Shaping an antibody against a polyketide cyclase

A glutamate projects from a helix of the target, a polyketide cyclase from Bacteroidota, its negative charge right next to an oily phenylalanine. The surrounding site repeats this mixture of acidic and nonpolar side chains, spread over helix and loops.

Target sequence: MQRDVNRLTAQTLIKAPIEMVWELWTNPVHIGKWNNMSEEWHTPVVENDLRAGGKLYLRMETKDGSEGFDYICNYDEIVMYKKIAHTTSDNRKTTITFVETEEGVRLTEAFEPESETPLDVQQEFCQSILNNFKHYAESTV

Starting antibody Fv: VH: EVQLLESGGGLVQPGGSLRLSCAASGFIFDNYGMSWVRQAPGKGLEWVSAIDEDEGETYYADSVKGRFTISRDNSKNTLYLQMNSLRAEDTAVYYCAKPNKISDYWGQGTLVTVSS VL: DIQMTQSPSSLSASVGDRVTITCRASQSNGKSVNWYQQKPGKAPKLLIYANNKRKSGVPSRFSGSGSGTDFTLTISSLQPEDFATYYCQQNEENYAMTFGQGTKVEIK

The predicted pose of the binder on its target:
Amino acid sequence: MQRDVNRLTAQTLIKAPIEMVWELWTNPVHIGKWNNMSEEWHTPVVENDLRAGGKLYLRMETKDGSEGFDYICNYDEIVMYKKIAHTTSDNRKTTITFVETEEGVRLTEAFEPESETPLDVQQEFCQSILNNFKHYAESTV
Amino acid sequence: EVQLLESGGGLVQPGGSLRLSCAASGFIFDNYGMSWVRQAPGKGLEWVSAIDEDEGETYYADSVKGRFTISRDNSKNTLYLQMNSLRAEDTAVYYCAKPNKISDYWGQGTLVTVSS
Amino acid sequence: DIQMTQSPSSLSASVGDRVTITCRASQSNGKSVNWYQQKPGKAPKLLIYANNKRKSGVPSRFSGSGSGTDFTLTISSLQPEDFATYYCQQNEENYAMTFGQGTKVEIK
């Protein structure tokens, strides 16, 4: 059930090896290519210090310049090929899990929502990015 | 430039069949679920059918269950609607839609007329 | 399923008028509302998503508000090009789209 009061969840199954999925998920060069919820957005700046206590910084913008925001979080825990946990500057927690299956890697993102955007839109935002990551990873195989 | 281009509409007798197609371009087709929405002359918008991103799960309005079949071919970026056992009340412009809370696109529609 | 009821079904207004269209969901389902504009012979065009966010390129005179079961589209100063039918709509997890019956806005 995706209606946890404190967390929203998005999930996808990626038909690629765990090592490739991890590399594509964590490498800033790749993040800048897949981290978009639609064709109207791009991510011009990515900085990723992938370690406990490190920082992830993303600048996300619409291509026409009408909207943009910074996404800043600090890593709480990194278990290579298994789990990434981080906390945004407004103290919202996210956990990303990677589970190897016979069909591929099941990637799950569970996150605490912010209060201004409807929950269904936030879930769709996250799911759209995961779908785009799946496409990117499977095209790179 | 996202484009959704419907085709396959026309005049058909009650009980007949038609297959609608929707050619998609300008976005990554297999990232999105797709829907068909219809509009009878002078009436409002009515959702007809939907299919998820990977050709897995399909959904139908009660008015078309058992008669219409939605499908997609992700290798051809094409959405389909097979319409069987057509009735006069199925007369409408049929729109192909990419329903997404953040990014939403519609085709121009294709007219289906079911008449004796 | 959830029904979306729009009010009014039609209205006439002058250029410059403030126009308000309401949409009521038959029950609260936690879903946001979109608003569409449709001109004769054209496909619907998304104006407002996520209850109150304007789609890129939509004039600032269009605004949305509401939550739960009650939602409103406001046109703060009606323009001649705003003659159209307006629909509220919710998306479902199964990609189904639930529409209100529409509100026809006529400019006098």
């Amino acid at each position: 059930m995706q209606r946890d009061v404190n967390r929203l969840t998005a999930q996808t199954l990626i038909k690629a090896p765990i090592e490739m999925v991890w590399e594509l998920w964590t490498n800033p060069v790749h993040i800048g290519k897949w981290n978009n919820m639609s064709e109207e957005w791009h991510t011009p700046v990515v900085e990723n210090d992938l370690r406990a206590g490190g920082k992830l910084y993303l600048r996300m913008e619409t291509k026409d310049g009408s909207e943009g925001f910074d996404y800043i979080c600090n890593y709480d825990e990194i278990v290579m090929y298994k789990k990434i946990a981080h906390t945004t500057s407004d103290n919202r927690k996210t956990t990303i899990t990677f589970v190897e299956t016979e069909e591929g890697v099941r990637l799950t993102e569970a996150f605490e929502p912010e209060s201004e955007t409807p929950l269904d839109v936030q879930q769709e935002f996250c799911q759209s990015i995961l779908n785009n990551f799946k496409h990117y990873a499977e095209s790179t195989v | 430039e996202v484009q959704l281009l419907e085709s396959g509409g026309g005049l058909v007798q009650p009980g007949g069949s038609l297959r609608l197609s929707c050619a998609a371009s300008g976005f990554i087709f297999d990232n999105y679920g797709m829907s068909w929405v219809r509009q009878a002359p002078g009436k409002g918008l009515e959702w007809v059918s939907a299919i998820d991103e990977d050709e897995g799960e399909t959904y139908y309005a009660d008015s078309v269950k058992g008669r219409f079949t939605i499908s997609r071919d992700n290798s051809k970026n094409t959405l389909y609607l097979q319409m069987n056992s057509l009735r006069a009340e199925d007369t409408a412009v049929y729109y192909c839609a990419k329903p997404n809370k953040i990014s939403d696109y519609w085709g121009q529609g294709t007219l289906v007329t079911v008449s004796s | 399923d959830i029904q979306m009821t729009q009010s009014p079904s039609s209205l006439s207004a002058s250029v410059g008028d403030r126009v308000t269209i309401t949409c009521r969901a038959s029950q609260s389902n936690g879903k946001s509302v979109n608003w569409y504009q449709q001109k004769p012979g054209k496909a619907p065009k998304l104006l407002i998503y996520a209850n109150n966010k304007r789609k890129s390129g939509v004039p600032s005179r269009f605004s949305g508000s509401g939550s739960g079961t009650d939602f409103t589209l406001t046109i703060s100063s009606l323009q001649p090009e705003d003659f159209a039918t307006y629909y509220c709509q919710q998306n479902e997890e199964n990609y189904a789209m639930t529409f209100g019956q529409g509100t026809k806005v006529e400019i006098k």

All structures and outcomes described here are computed predictions, and none has been measured. Numbering runs sequentially along each chain, without an antibody numbering scheme. Antibody residues are marked heavy or light, and unmarked residues, such as that glutamate, E124, belong to the target. Each trial modifies the current lead, the best design so far, which at first is the starting antibody.

The first trial makes the change heavy D52S in CDR-H2, where the aspartate has no lasting contact with the target. It is predicted to be harmless, and the current lead stays. The serine finds no partner either. Contacts shift elsewhere, with heavy Y32 moving its hydrogen bond from the M37 backbone to E39 and heavy K98 forming a salt bridge to E39, apparently to no net advantage.

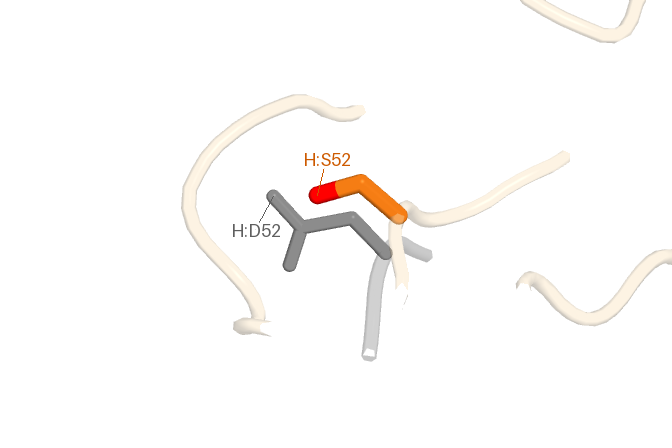
Heavy D52S is shown with the old side chain gray and the new one orange; target residues are blue in close-ups, but none is near enough to appear here. Dashes in these pictures mark polar contacts in a single prediction; a bond that most other predictions lack is treated as absent in the text.

Light G30K puts a lysine in CDR-L1, in place of a glycine that only grazes D120. The variant comes out about level and is not kept. The lysine also just grazes D120, while heavy N100 loses its hydrogen bond to S128. Merely placing a positive charge near an acid does not guarantee a salt bridge.

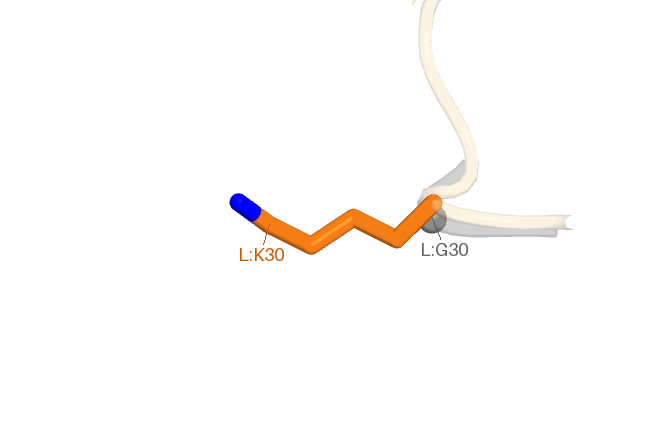
Light G30K is shown, with no target residue close enough to draw.

The next trial pairs heavy K101R with light S32I. The CDR-H3 lysine lies against D120, V121 and E124 and forms a salt bridge with E124. The CDR-L1 serine rests on P118 and hydrogen bonds to D120 through both backbone and side chain. The pair comes out far behind in the prediction. The antibody can no longer be placed reliably on the target. Isoleucine lacks the serine hydroxyl, which may matter, but the two changes cannot be judged separately.

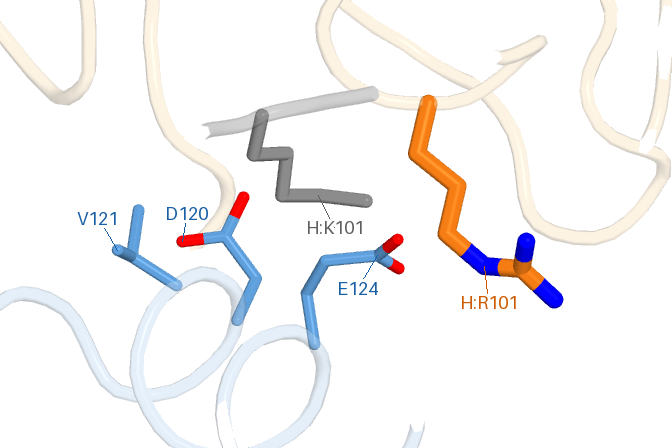
Heavy K101R is shown with target D120, V121 and E124.

Light S32M alters only that serine, the partner of P118 and D120. It is predicted to be very harmful. No dependable arrangement of the complex emerges. Methionine is longer and has no hydroxyl, so it probably forfeits a hydrogen bond while crowding a close approach.

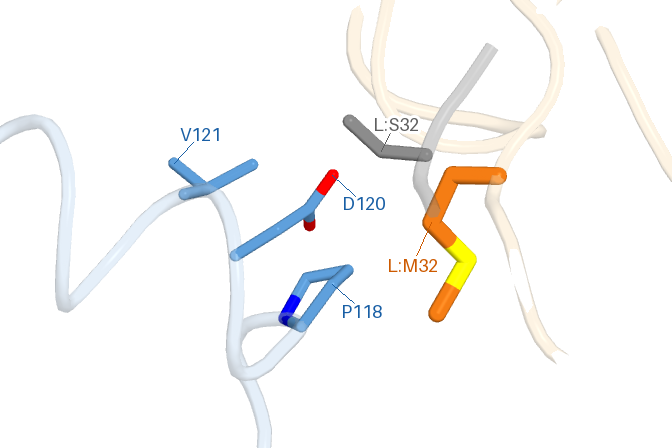
Light S32M appears beside target P118, D120 and V121.

Heavy N100E and heavy Y105H come together in CDR-H3. The asparagine sits against E124 and hydrogen bonds to it and to S128, and the tyrosine hydrogen bonds to E40. This variant falls far behind the current lead. Its placement is too uncertain for contacts to be read. A carboxylate facing E124 is a plausible cause, though the histidine may contribute.

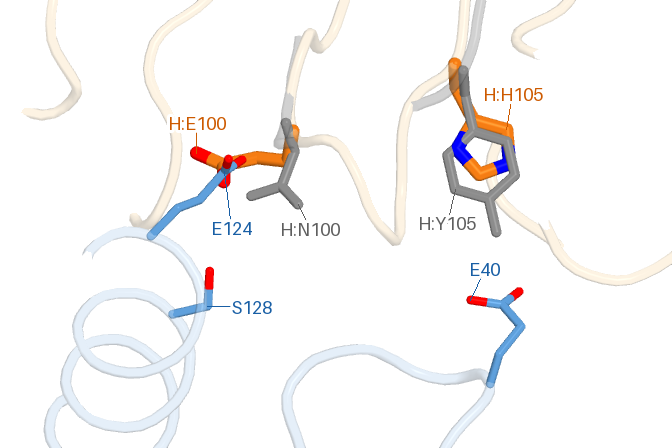
Heavy N100E and heavy Y105H are shown with target E40, E124 and S128.

Heavy N100D swaps the same asparagine, bonded to E124 and S128, for an acid of nearly identical shape. The change is predicted to be severely harmful. The complex again has no trustworthy geometry. Size is preserved, so chemistry is the likelier explanation: an amide can donate a hydrogen bond to E124, whereas charged aspartate and glutamate cannot and would repel it.

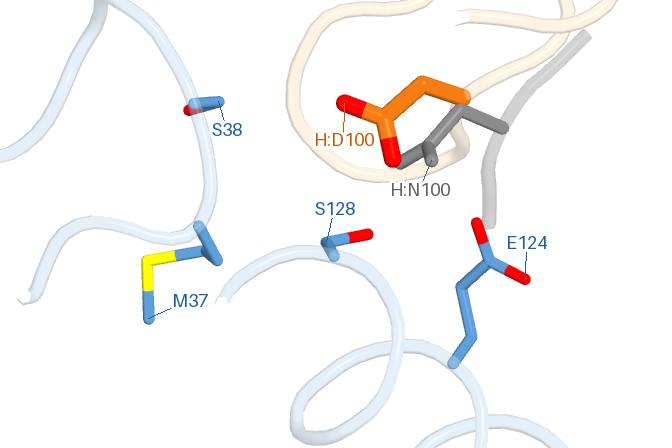
Heavy N100D appears with target M37, S38, E124 and S128.

In CDR-H1, heavy Y32D replaces a tyrosine that hydrogen bonds to the backbone of M37. It comes out behind in the prediction. The aspartate holds no consistent contact, and heavy N100 loses its hydrogen bond to E124. The shorter side chain probably cannot reach the target loop, and its charge may sit poorly near E39.

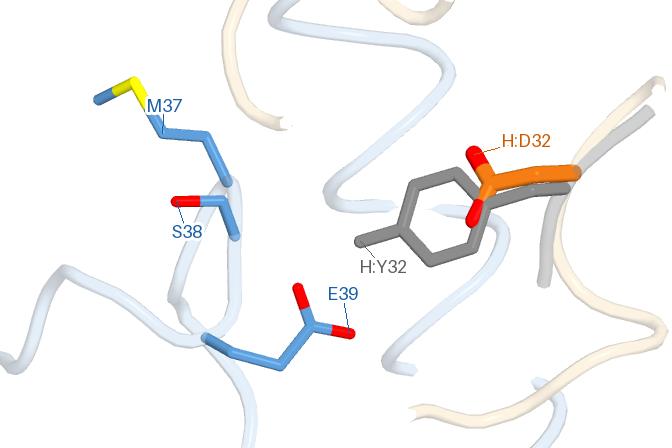
Heavy Y32D is shown near target M37, S38 and E39.

Heavy N31L changes the neighboring asparagine, which leans on N131, bonds to it through the backbone, and hydrogen bonds to N132. The prediction puts this variant far behind. It has no well-defined position on the target. Leucine is similar in size but nonpolar, which suggests that the amide's pairing with this polar stretch of helix matters.

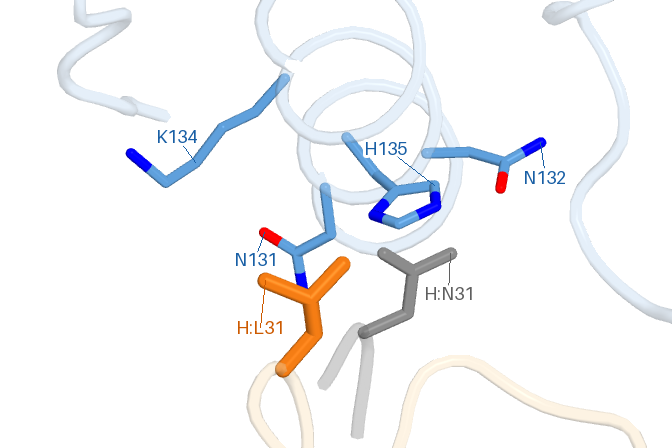
Heavy N31L is drawn with target N131, N132, K134 and H135.

Heavy I28S, in the same loop, replaces an isoleucine resting against H135. It is predicted to be harmful. The modelled complex is too uncertain to give new contacts, but a small polar serine presumably cannot cover the histidine ring as isoleucine does.

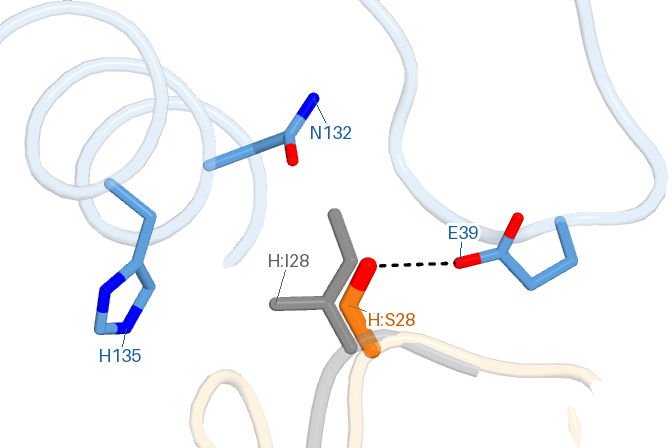
Heavy I28S is shown with target E39, N132 and H135.

Light S32R returns to the serine that meets P118 and D120, this time with a positive charge. The variant comes out far behind. No reliable docking remains. Although arginine could in principle pair with D120, it is long, like methionine, and lack of room would explain both results.

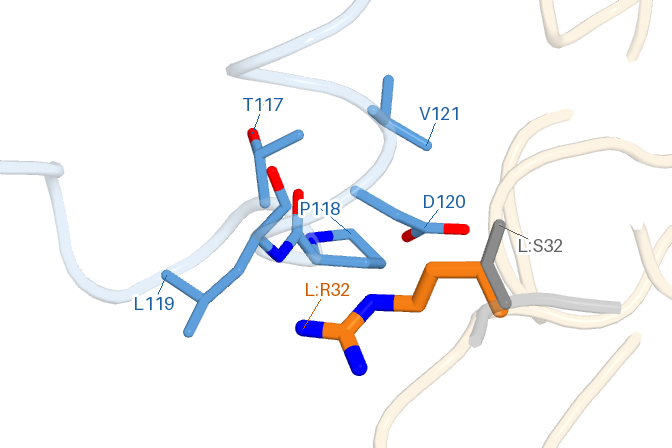
Light S32R appears alongside target T117, P118, L119, D120 and V121.

Another trial combines heavy D30S with light E92Q. The CDR-H1 aspartate only brushes H135, and the CDR-L3 glutamate has no regular target partner. The pair is predicted to be helpful, and both changes enter the current lead. The serine still only brushes H135, and the glutamine remains unengaged. Heavy E53 now nestles against N131, while heavy Y32 loses its bond to the M37 backbone and heavy N100 lets go of E124. These contacts do not explain the gain. Removing two negative charges may ease repulsion from an acidic site, but neither change can be credited alone.

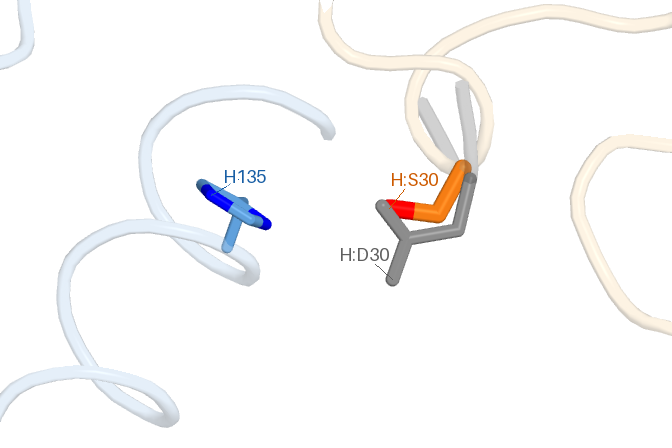
Heavy D30S is shown with target H135.

Heavy Y32Q revisits the tyrosine, which in the current lead lies against E39 and hydrogen bonds to it. The change comes out behind in the prediction. Glutamine makes no persistent contact. Heavy K98 and heavy S103 pick up polar interactions with E39, but heavy I28 loses its backbone bond there. Since a neutral replacement suffers as well as an acidic one, the ring's reach and surface are probably what count.

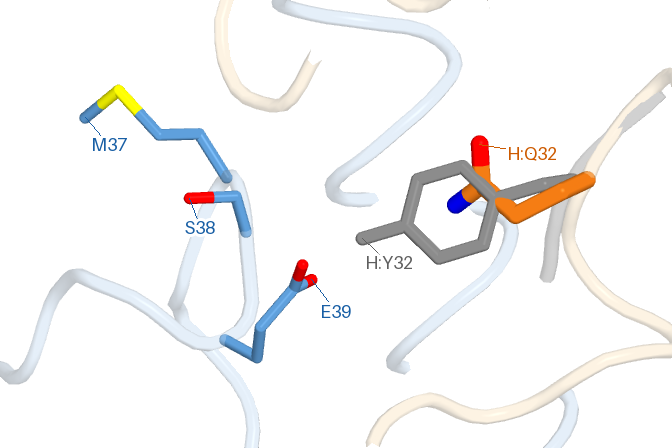
Heavy Y32Q is drawn beside target M37, S38 and E39.

Light K53R exchanges one basic residue for another in CDR-L2, where the lysine has no stable hold on the target. It is predicted to be harmless but no improvement, so the lysine stays. The arginine reaches T117, touching it and forming a hydrogen bond. An added contact at the rim may be worth little because water competes for it.

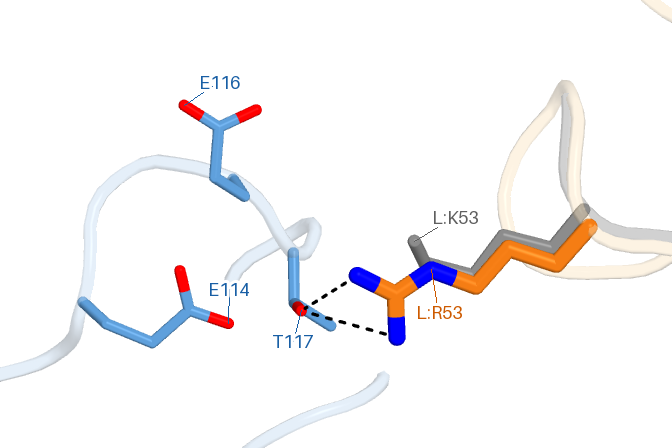
Light K53R is shown with target E114, E116 and T117.

Heavy K101F replaces the lysine that now lies along V121 and E124, holding E124 by a salt bridge and a backbone hydrogen bond. The variant comes out ahead in the prediction and becomes the current lead. Phenylalanine gives up the salt bridge, keeps the backbone bond, and covers D120, V121 and E124. Heavy N100 switches its hydrogen bond from S128 to E124, and heavy I102 gains contact with S38. A broad ring over the valine and the carbon portions of the acids seems to be worth more than the charge pair.

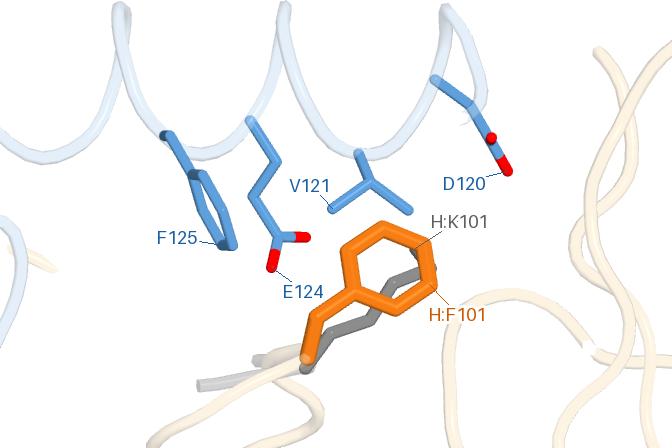
Heavy K101F appears with target D120, V121, E124 and F125.

Light S32N is tried with light Y49I. The serine still engages P118 and D120, and the framework tyrosine has only glancing contact with F125. Together they are predicted to be very harmful. The antibody's position becomes uncertain. Even asparagine may be too large for the serine's place, although losing the tyrosine could also be responsible.

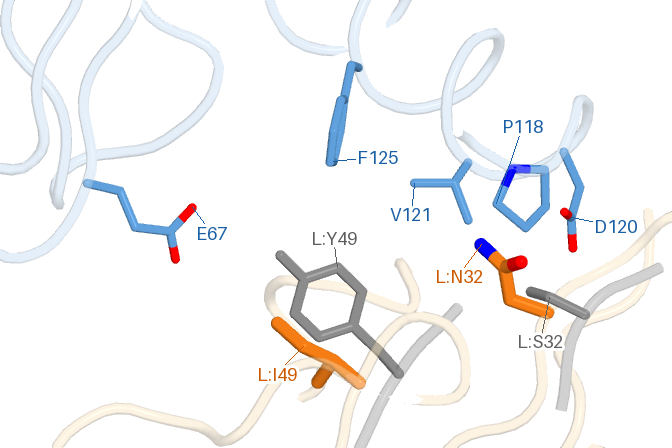
Light S32N and light Y49I are shown with target E67, P118, D120, V121 and F125.

Light S32F with light Y49R alters the same serine at P118 and D120 and the same tyrosine at the edge of F125. This pair lands far behind the current lead. It yields no credible interface to inspect. Crowding by the ring would fit the other substitutions of this serine, but a charge beside F125 is another possible cost.

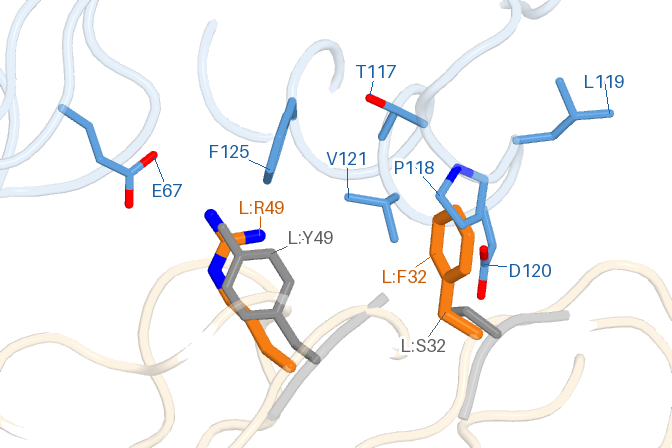
Light S32F and light Y49R are drawn with target E67, T117 through V121, and F125.

Heavy I102F enlarges a CDR-H3 isoleucine that touches M37, S38 and F125. It is predicted to be helpful and joins the current lead. The phenylalanine contacts M37, V121, E124 and F125 and makes a backbone hydrogen bond to S38. Elsewhere, heavy N100 regains S128, light K55 forms a salt bridge with E40, and light S56 bonds to S66. The larger ring probably fills the space between target loop and helix more completely.

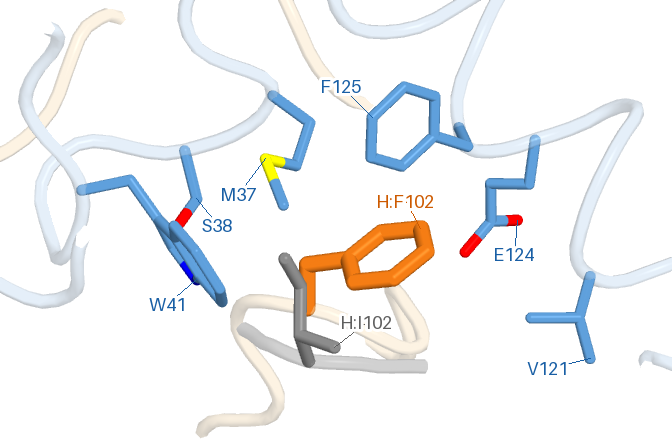
Heavy I102F is shown with target M37, S38, W41, V121, E124 and F125.

The best design overall carries heavy D30S, heavy K101F, heavy I102F and light E92Q, and it comes out far ahead of the starting antibody, with a confidently predicted interface.

Final sequence: VH: EVQLLESGGGLVQPGGSLRLSCAASGFIFSNYGMSWVRQAPGKGLEWVSAIDEDEGETYYADSVKGRFTISRDNSKNTLYLQMNSLRAEDTAVYYCAKPNFFSDYWGQGTLVTVSS VL: DIQMTQSPSSLSASVGDRVTITCRASQSNGKSVNWYQQKPGKAPKLLIYANNKRKSGVPSRFSGSGSGTDFTLTISSLQPEDFATYYCQQNQENYAMTFGQGTKVEIK

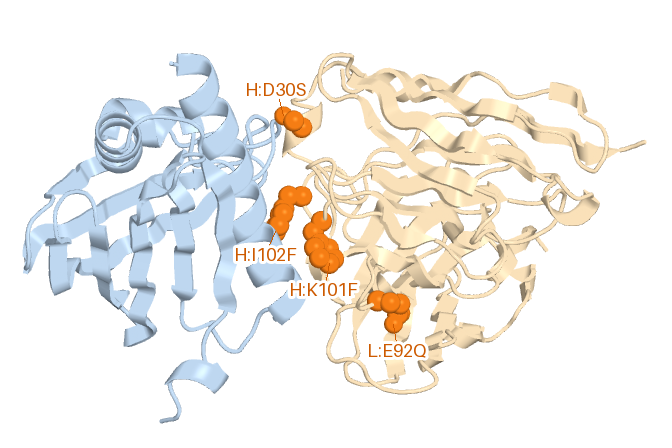
The whole final complex is shown with the target pale blue, the antibody pale orange, and side chains that differ from the start as orange spheres.

Against this target, the predictions favor an aromatic center in CDR-H3, with heavy F101 over D120, V121 and E124 and heavy F102 between M37 and F125. Around it they favor closely fitted polar groups: a neutral amide at heavy N100 for E124 and S128, another at heavy N31 for N131 and N132, and the small hydroxyl side chain of light S32 for D120. Heavy Y32 supplies a ring that reaches E39, and heavy I28 a nonpolar surface for H135. Heavy Y105 and light K55 meet E40, though neither is tested alone.

The changes to avoid are larger side chains at light 32, acids at heavy 100, a nonpolar swap at heavy 31, and smaller polar residues at heavy 28 or heavy 32. Trimming negative charge at the periphery may help, but adding a lysine at light 30 brings no predicted gain. Acidic as the site is, the predictions favor aromatic packing at its center, with the surrounding hydrogen bonds preserved.